The starting design is a nanobody against a cupin from Candidatus Dactylopiibacterium carminicum. Its CDR3 loop lies across the target's strands and neighboring loops, while CDR1 and CDR2 meet a short helix near the C-terminus. Every structure and effect described here comes from computational prediction of the interface, not from measurement.

Target sequence: METEVEFLGTNEFKTLSNPGVVSTQLLSPHNSLSERVTLTRAVVAPGAIQKRHTHNSSEQIWIAIEGRGTLLLANDATHPITAGDVARFADGEVHGFVNDSEVDFVYLSVTSPPINFSYAYRKES

Starting binder: QVQLQESGGGLVQAGGSLRLSCAVSGSISDIDVMDWYRQAPGKQRELVASLEDDGDTYYADSVKGRFTITRDNAKNTVYLQMNSLKPEDTAVYYCHALKVFNLAFEEYDDYWGQGTQVTVSS

Predicted structure:
């Protein structure tokens, strides 16, 4: 009988860093038997900008944990997001974000199906 | 914006070879990772090979030593050379491109081709 429960400790998590953002890869096909999702926690500094882009074969859900900012959407639309909010981007929906506040914005994202970031894990392991 | 078109699929006997091509519209030099995936009937899509813009490669264990991914910048084309083909390699093969703007911020665009069928007969 195979166990279905996985427990991942902090030593299993890969951290990625770019100017203005640090993200932690909590669960993905790289550190889990799950092949269905990636779970990421990101900390976004004031002033940081994620340019508008699309994920053409995955939906992505953001769960805002701390702080606030502005979502950048299709056709130059924008929408505020604050801690407690949930945003869902279906496949191909334009999204981006700016932390136009004075405090860190922290969110969790769920991406399904996962995109291939294994090259990043290989090079940094 | 990037468009991908695969070619080179077909029917081949076990032990044979095929070379898949993926033509990239736009500049291939702006792409951070070029991948080949495959999907057999009733199975999940799986990564077969990756080629990073710095030349580093990755291969799934099931194809190591038999498949080679390469690129030709002058032709804006990525190739998958498939040697010693087995019936288990039968699948639709998809070209995939990843343009990463900020990996930590999950800021990337990805692009898929329409797929090309590879059938390996026993």
């Amino acid at each position: 009988m195979e166990t279905e429960v996985e427990f991942l400790g902090t030593n299993e998590f890969k951290t990625l860093s770019n100017p203005g953002v640090v993200s932690t890869q909590l669960l993905s096909p790289h550190n889990s038997l799950s092949e269905r999702v990636t779970l990421t926690r990101a900390v976004v500094a004031p002033g940081a900008i994620q340019k508008r882009h699309t994920h053409n074969s995955s939906e992505q859900i953001w769960i805002a944990i701390e702080g606030r900012g502005t979502l950048l959407l299709a056709n130059d639309a924008t929408h505020p997001i604050t801690a407690g909010d949930v945003a869902r981007f279906a496949d191909g929906e334009v999204h981006g974000f700016v932390n136009d506040s004075e405090v860190d914005f922290v969110y969790l994202s769920v991406t399904s199906p996962p995109i291939n970031f294994s090259y990043a894990y290989r090079k940094e392991s | 914006q990037v468009q991908l078109q695969e070619s080179g699929g077909g029917l081949v006997q076990a032990g044979g070879s095929l070379r898949l091509s993926c033509a990239v519209s736009g500049s291939i030099s702006d792409i951070d990772v070029m991948d080949w995936y495959r999907q057999a009937p009733g199975k999940q899509r799986e990564l077969v090979a990756s080629l990073e813009d710095d030349g580093d490669t990755y291969y799934a264990d099931s194809v190591k030593g038999r498949f080679t991914i390469t690129r030709d910048n002058a032709k804006n084309t990525v190739y998958l050379q498939m040697n010693s083909l087995k019936p288990e390699d039968t699948a639709v093969y998809y070209c995939h491109a990843l343009k990463v703007f900020n990996l930590a911020f999950e800021e990337y665009d990805d692009y898929w081709g329409q797929g090309t069928q590879v059938t390996v007969s026993s």

Residues are numbered sequentially along each chain, not by an antibody scheme.

## Variant 1: CDR3 position 110

Is the predicted effect of mutating aspartate 110 to tyrosine on affinity positive, negative, or null?

Result: Negative. Asp110 hydrogen-bonds to the target's Asn56 and Ser57 and rests against Ile115. A bulky ring may not suit this polar loop, but the variant cannot be placed reliably, so the cause is uncertain.

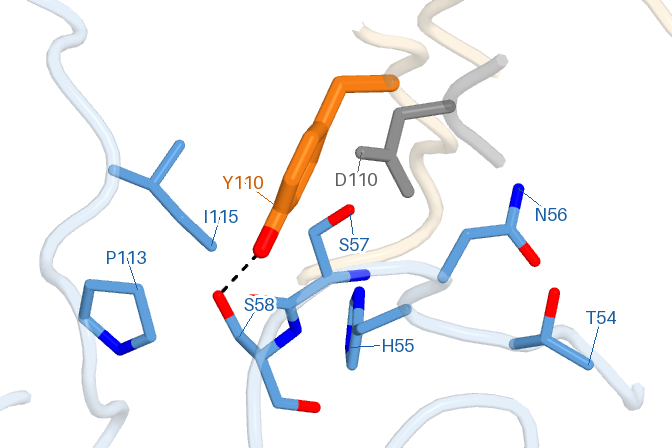
Aspartate 110 to tyrosine near the target's Asn56, Ser57 and Ile115, with the old side chain gray, the new one orange and target residues blue. Each close-up shows one of several predicted models, with close polar atoms joined by dashes; the text follows the consensus of the predictions, so the two can differ.

## Variant 2: CDR2 position 58

Would you keep or drop the tyrosine 58 to phenylalanine variant?

Result: Either way; predicted binding hardly shifts. Tyr58 leans on the target's Arg122, whereas phenylalanine makes no consistent contact, suggesting that this contact matters little. The starting design remains the current lead.

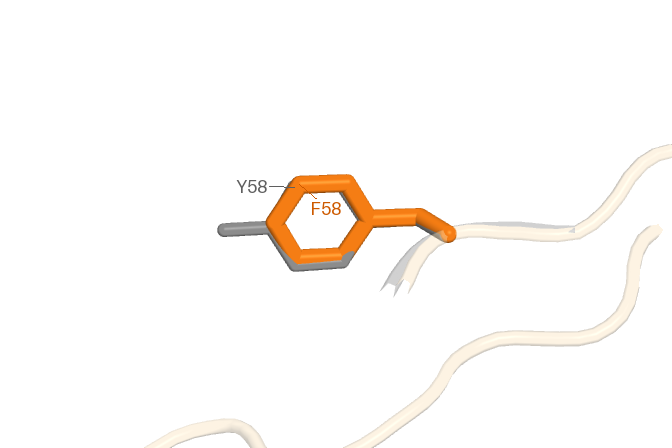
Tyrosine 58 to phenylalanine, with the old binder overlaid on the new pose and no target residue close enough to draw.

## Variant 3: CDR3 position 109

Is it true that mutating aspartate 109 to glutamine would leave predicted binding unaffected?

Result: No, it is predicted to rise. Glutamine preserves the hydrogen bond to the backbone of the target's Thr54 and adds one to its side chain. The gain could reflect that bond or the removal of a negative charge. This variant becomes the current lead.

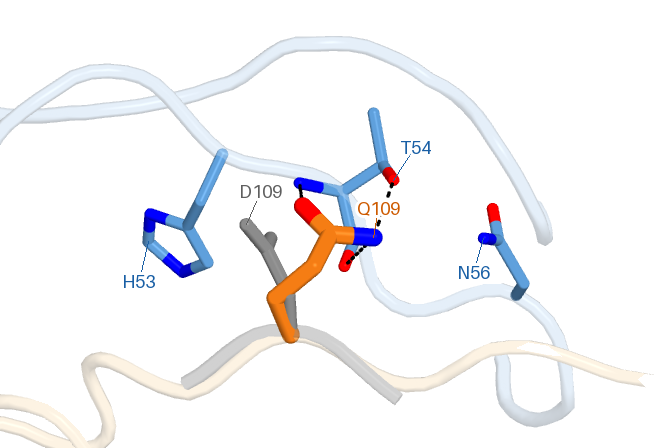
Aspartate 109 to glutamine beside the target's His53, Thr54 and Asn56.

## Variant 4: CDR2 position 56

True or false: relative to the current lead, aspartate 56 to tyrosine is expected to favor binding.

Result: True. Asp56 only grazes the target's Arg122, while tyrosine lies against it, plausibly because aromatic rings pair well with arginine's flat, charged tip. The binder's Asp54 also gains a salt bridge to Arg122. Tyr56 joins Gln109 in the current lead.

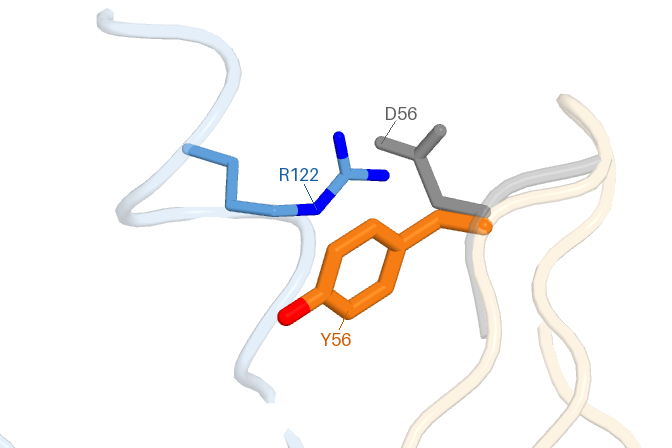
Aspartate 56 to tyrosine beside the target's Arg122.

## Variant 5: CDR3 position 105

True or false: phenylalanine 105 to isoleucine would cost the binder some predicted binding.

Result: True, and the predicted loss is large. Phe105 sits among the target's Val21, Val44, Ala48, Ile49, Gln50 and Phe97, and its backbone hydrogen-bonds to Gln50. Isoleucine touches only Val21 and Gln50, apparently too short to fill this largely hydrophobic pocket. The mutation is dropped.

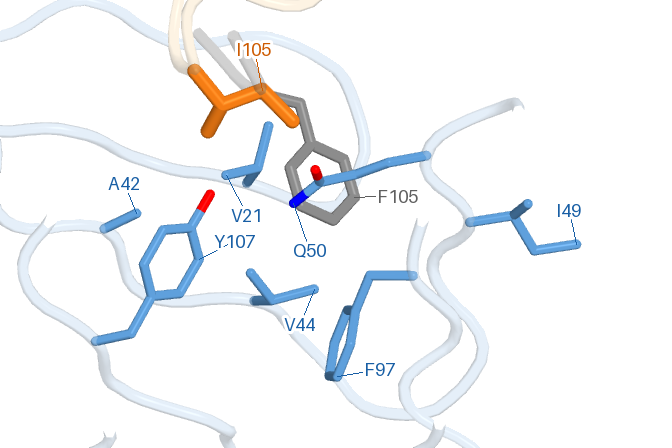
Phenylalanine 105 to isoleucine among the target's Val21, Val44, Ile49, Gln50 and Phe97.

## Variant 6: CDR3 position 106

What happens to predicted binding in the glutamate 106 to aspartate variant?

Result: It likely goes down. Glu106 hydrogen-bonds to the target's Gln60, Tyr107 and Ser109. Aspartate holds the backbone bonds to the target's His53 and His55, but of those three partners reaches only Ser109. With the loop seated this way, the shorter acid seems to fall short, and Glu106 stays.

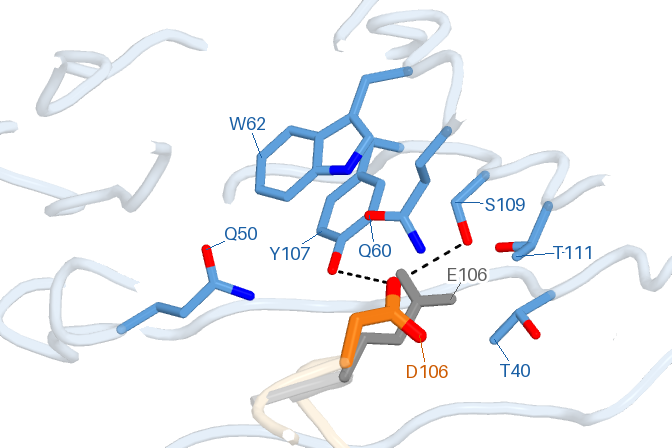
Glutamate 106 to aspartate near the target's Gln60, Tyr107 and Ser109.

## Variant 7: CDR3 position 105

Is the computed effect of phenylalanine 105 to glutamine on affinity positive, negative, or null?

Result: Strongly negative. Like isoleucine, glutamine touches only the target's Val21 and Gln50 and loses the backbone bond. Since aliphatic and polar replacements both fare badly, the ring's size and shape probably matter. Phe105 stays.

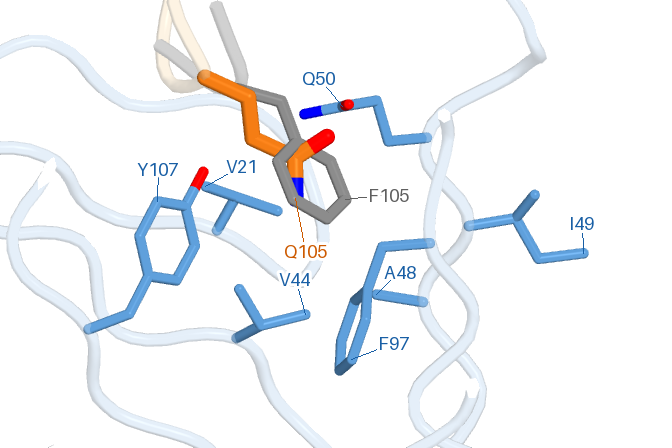
Phenylalanine 105 to glutamine among the target's Val21, Ile49, Gln50 and Phe97.

## Variant 8: CDR3 position 106

Would you keep or drop the glutamate 106 to leucine variant?

Result: Drop it; predicted binding suffers badly. All of Glu106's hydrogen bonds disappear, and leucine contacts only the target's Phe117. The binder's Asp35 and Ser50 also lose their bonds to the target's Asn116. A hydrocarbon side chain presumably cannot satisfy the polar site that glutamate occupies.

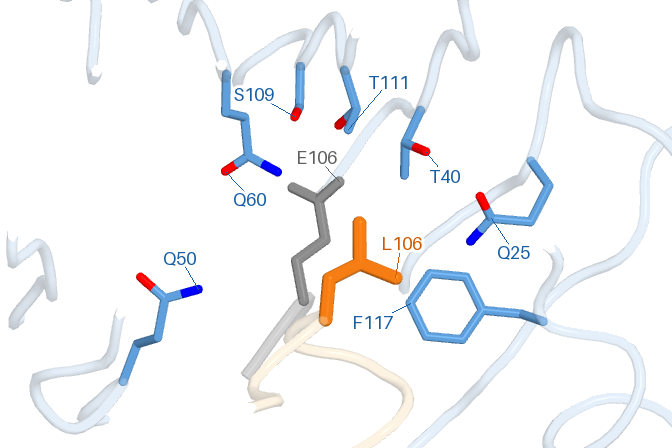
Glutamate 106 to leucine, with the target's Gln60, Ser109 and Phe117.

## Variant 9: CDR3 position 109

Is it true that glutamine 109 to asparagine would leave predicted binding unaffected?

Result: Yes, essentially unaffected. Asparagine bonds only to the backbone of the target's Thr54, as the original aspartate does. Glutamine's earlier gain may therefore owe more to neutrality than to its extra bond, though contacts also shift elsewhere. The current lead keeps Gln109.

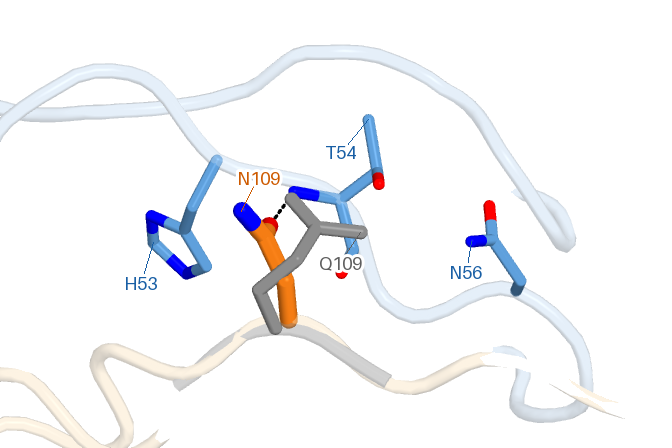
Glutamine 109 to asparagine beside the target's His53, Thr54 and Asn56.

## Variant 10: CDR3 position 104

True or false: relative to the current lead, alanine 104 to glycine is expected to favor binding.

Result: True. Ala104 lies against the target's Leu16, Ser17 and Asn18, with backbone bonds to Asn18 and Ser23. Glycine instead makes a backbone bond to the target's Tyr119, and the binder's Phe105 moves to a different patch, including Leu16, Phe117 and Tyr121. Framework residues Tyr37 and Arg45 also gain target contacts. Glycine's flexibility probably lets the loop settle differently. Gly104 enters the current lead.

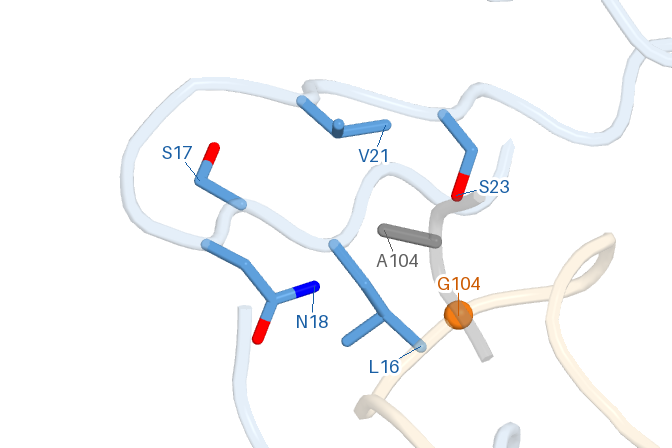
Alanine 104 to glycine near the target's Leu16, Asn18 and Ser23.

## Variant 11: CDR3 position 105

True or false: with Gly104 in place, phenylalanine 105 to isoleucine would cost some predicted binding.

Result: True, the model again shows a loss. Phe105 now contacts the target's Lys14, Leu16, Ser23, Gln25, Phe117, Ala120 and Tyr121. Isoleucine abandons this patch for Val21 and Gln50, suggesting that both loop arrangements favor a broad ring. Phe105 stays.

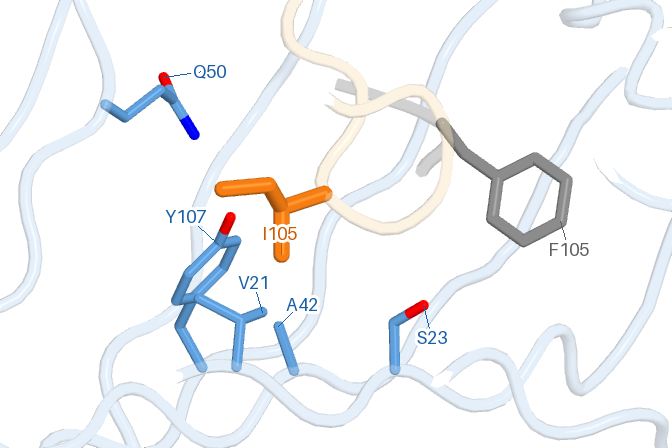
Phenylalanine 105 to isoleucine near the target's Val21, Ser23 and Gln50, with the old binder overlaid on the new pose.

## Variant 12: CDR3 position 106

With Gly104 in place, what happens to predicted binding in the glutamate 106 to aspartate variant?

Result: It likely goes up. In the current lead, Glu106 bonds to the target's Tyr107 and Ser109 but misses Gln60. Aspartate reaches all three and adds a backbone bond to the target's His55. The reversal from variant 6 suggests that the best side-chain length depends on how the loop sits. Asp106 is carried forward.

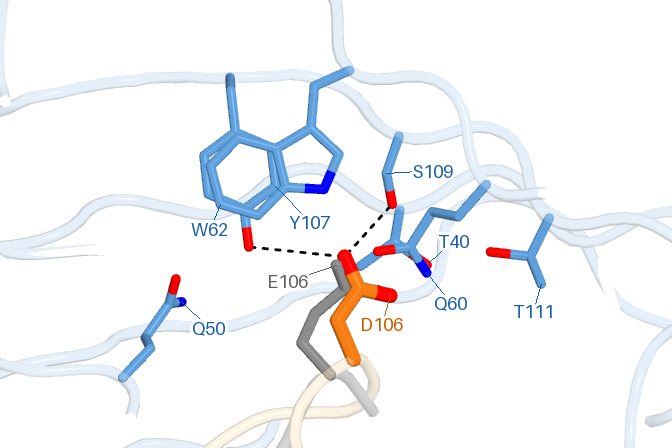
Glutamate 106 to aspartate in the Gly104 design, near the target's Gln60, Tyr107 and Ser109.

## Variant 13: CDR2 position 50

Is the predicted effect of serine 50 to tyrosine on affinity positive, negative, or null?

Result: Negative. Ser50 hydrogen-bonds to the target's Asn116. Tyrosine trades that for packing against Asn116 and Ser118 and a bond to Ser118, while the binder's Val33 loses touch with the target's Tyr119. Crowding is possible, but the contacts do not clearly explain the loss. Ser50 stays.

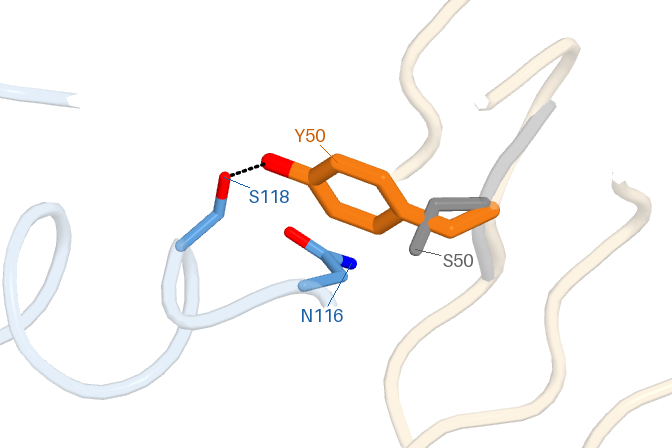
Serine 50 to tyrosine beside the target's Asn116 and Ser118.

## Variant 14: CDR3 position 108

Would you keep or drop the tyrosine 108 to valine variant?

Result: Drop it; predicted binding falls sharply. Tyr108 rests against the target's His55, Ile115 and Phe117. Valine keeps the backbone bond to His55 but no longer packs against it, and the binder's Tyr37, Leu47 and Ser50 lose contact with the target's Asn116. The ring may brace the wider interface.

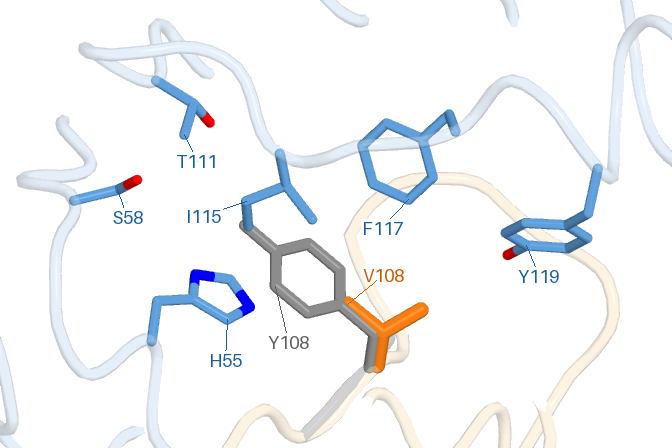
Tyrosine 108 to valine among the target's His55, Ile115 and Phe117.

## Variant 15: CDR3 position 96

Is it true that histidine 96 to phenylalanine would leave predicted binding unaffected?

Result: Yes, essentially unaffected. Both rings lie against the target's Ile115, so histidine's polarity seems unimportant here. The current lead keeps His96.

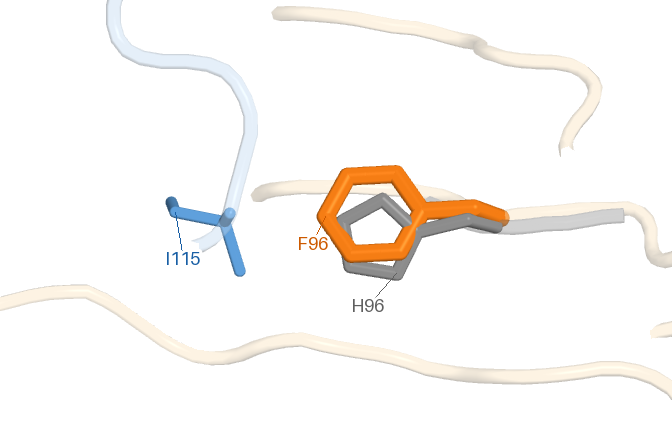
Histidine 96 to phenylalanine beside the target's Ile115.

## What the predictions favor

The best design is variant 12, carrying Tyr56, Gly104, Asp106 and Gln109. It is predicted to bind far better than the start, with a confidently modelled interface.

Final binder: QVQLQESGGGLVQAGGSLRLSCAVSGSISDIDVMDWYRQAPGKQRELVASLEDDGYTYYADSVKGRFTITRDNAKNTVYLQMNSLKPEDTAVYYCHALKVFNLGFDEYQDYWGQGTQVTVSS

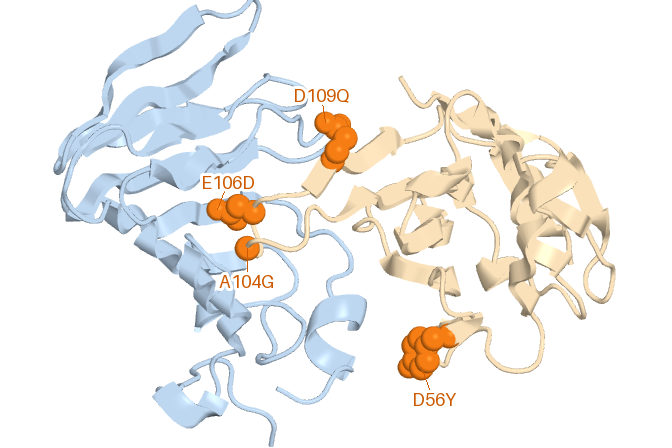
The final complex, with the target pale blue, the binder pale orange and side chains that differ from the start as orange spheres.

The predictions favor a CDR3 anchored by aromatic rings at binder positions 105 and 108, with an acid between them at 106 facing the target's Gln60, Tyr107 and Ser109. Glycine is preferred over alanine at 104, and with it the better acid is aspartate; with alanine, it is glutamate. Binder position 109 suits a neutral amide beside the target's Thr54, and position 56 a tyrosine against the target's Arg122. Phenylalanine is tolerated at binder positions 58 and 96.

The models argue against shrinking either anchoring ring, putting a hydrophobic residue at 106, or replacing the binder's small, polar Ser50 or Asp110 with tyrosine, though the evidence at 110 is less certain.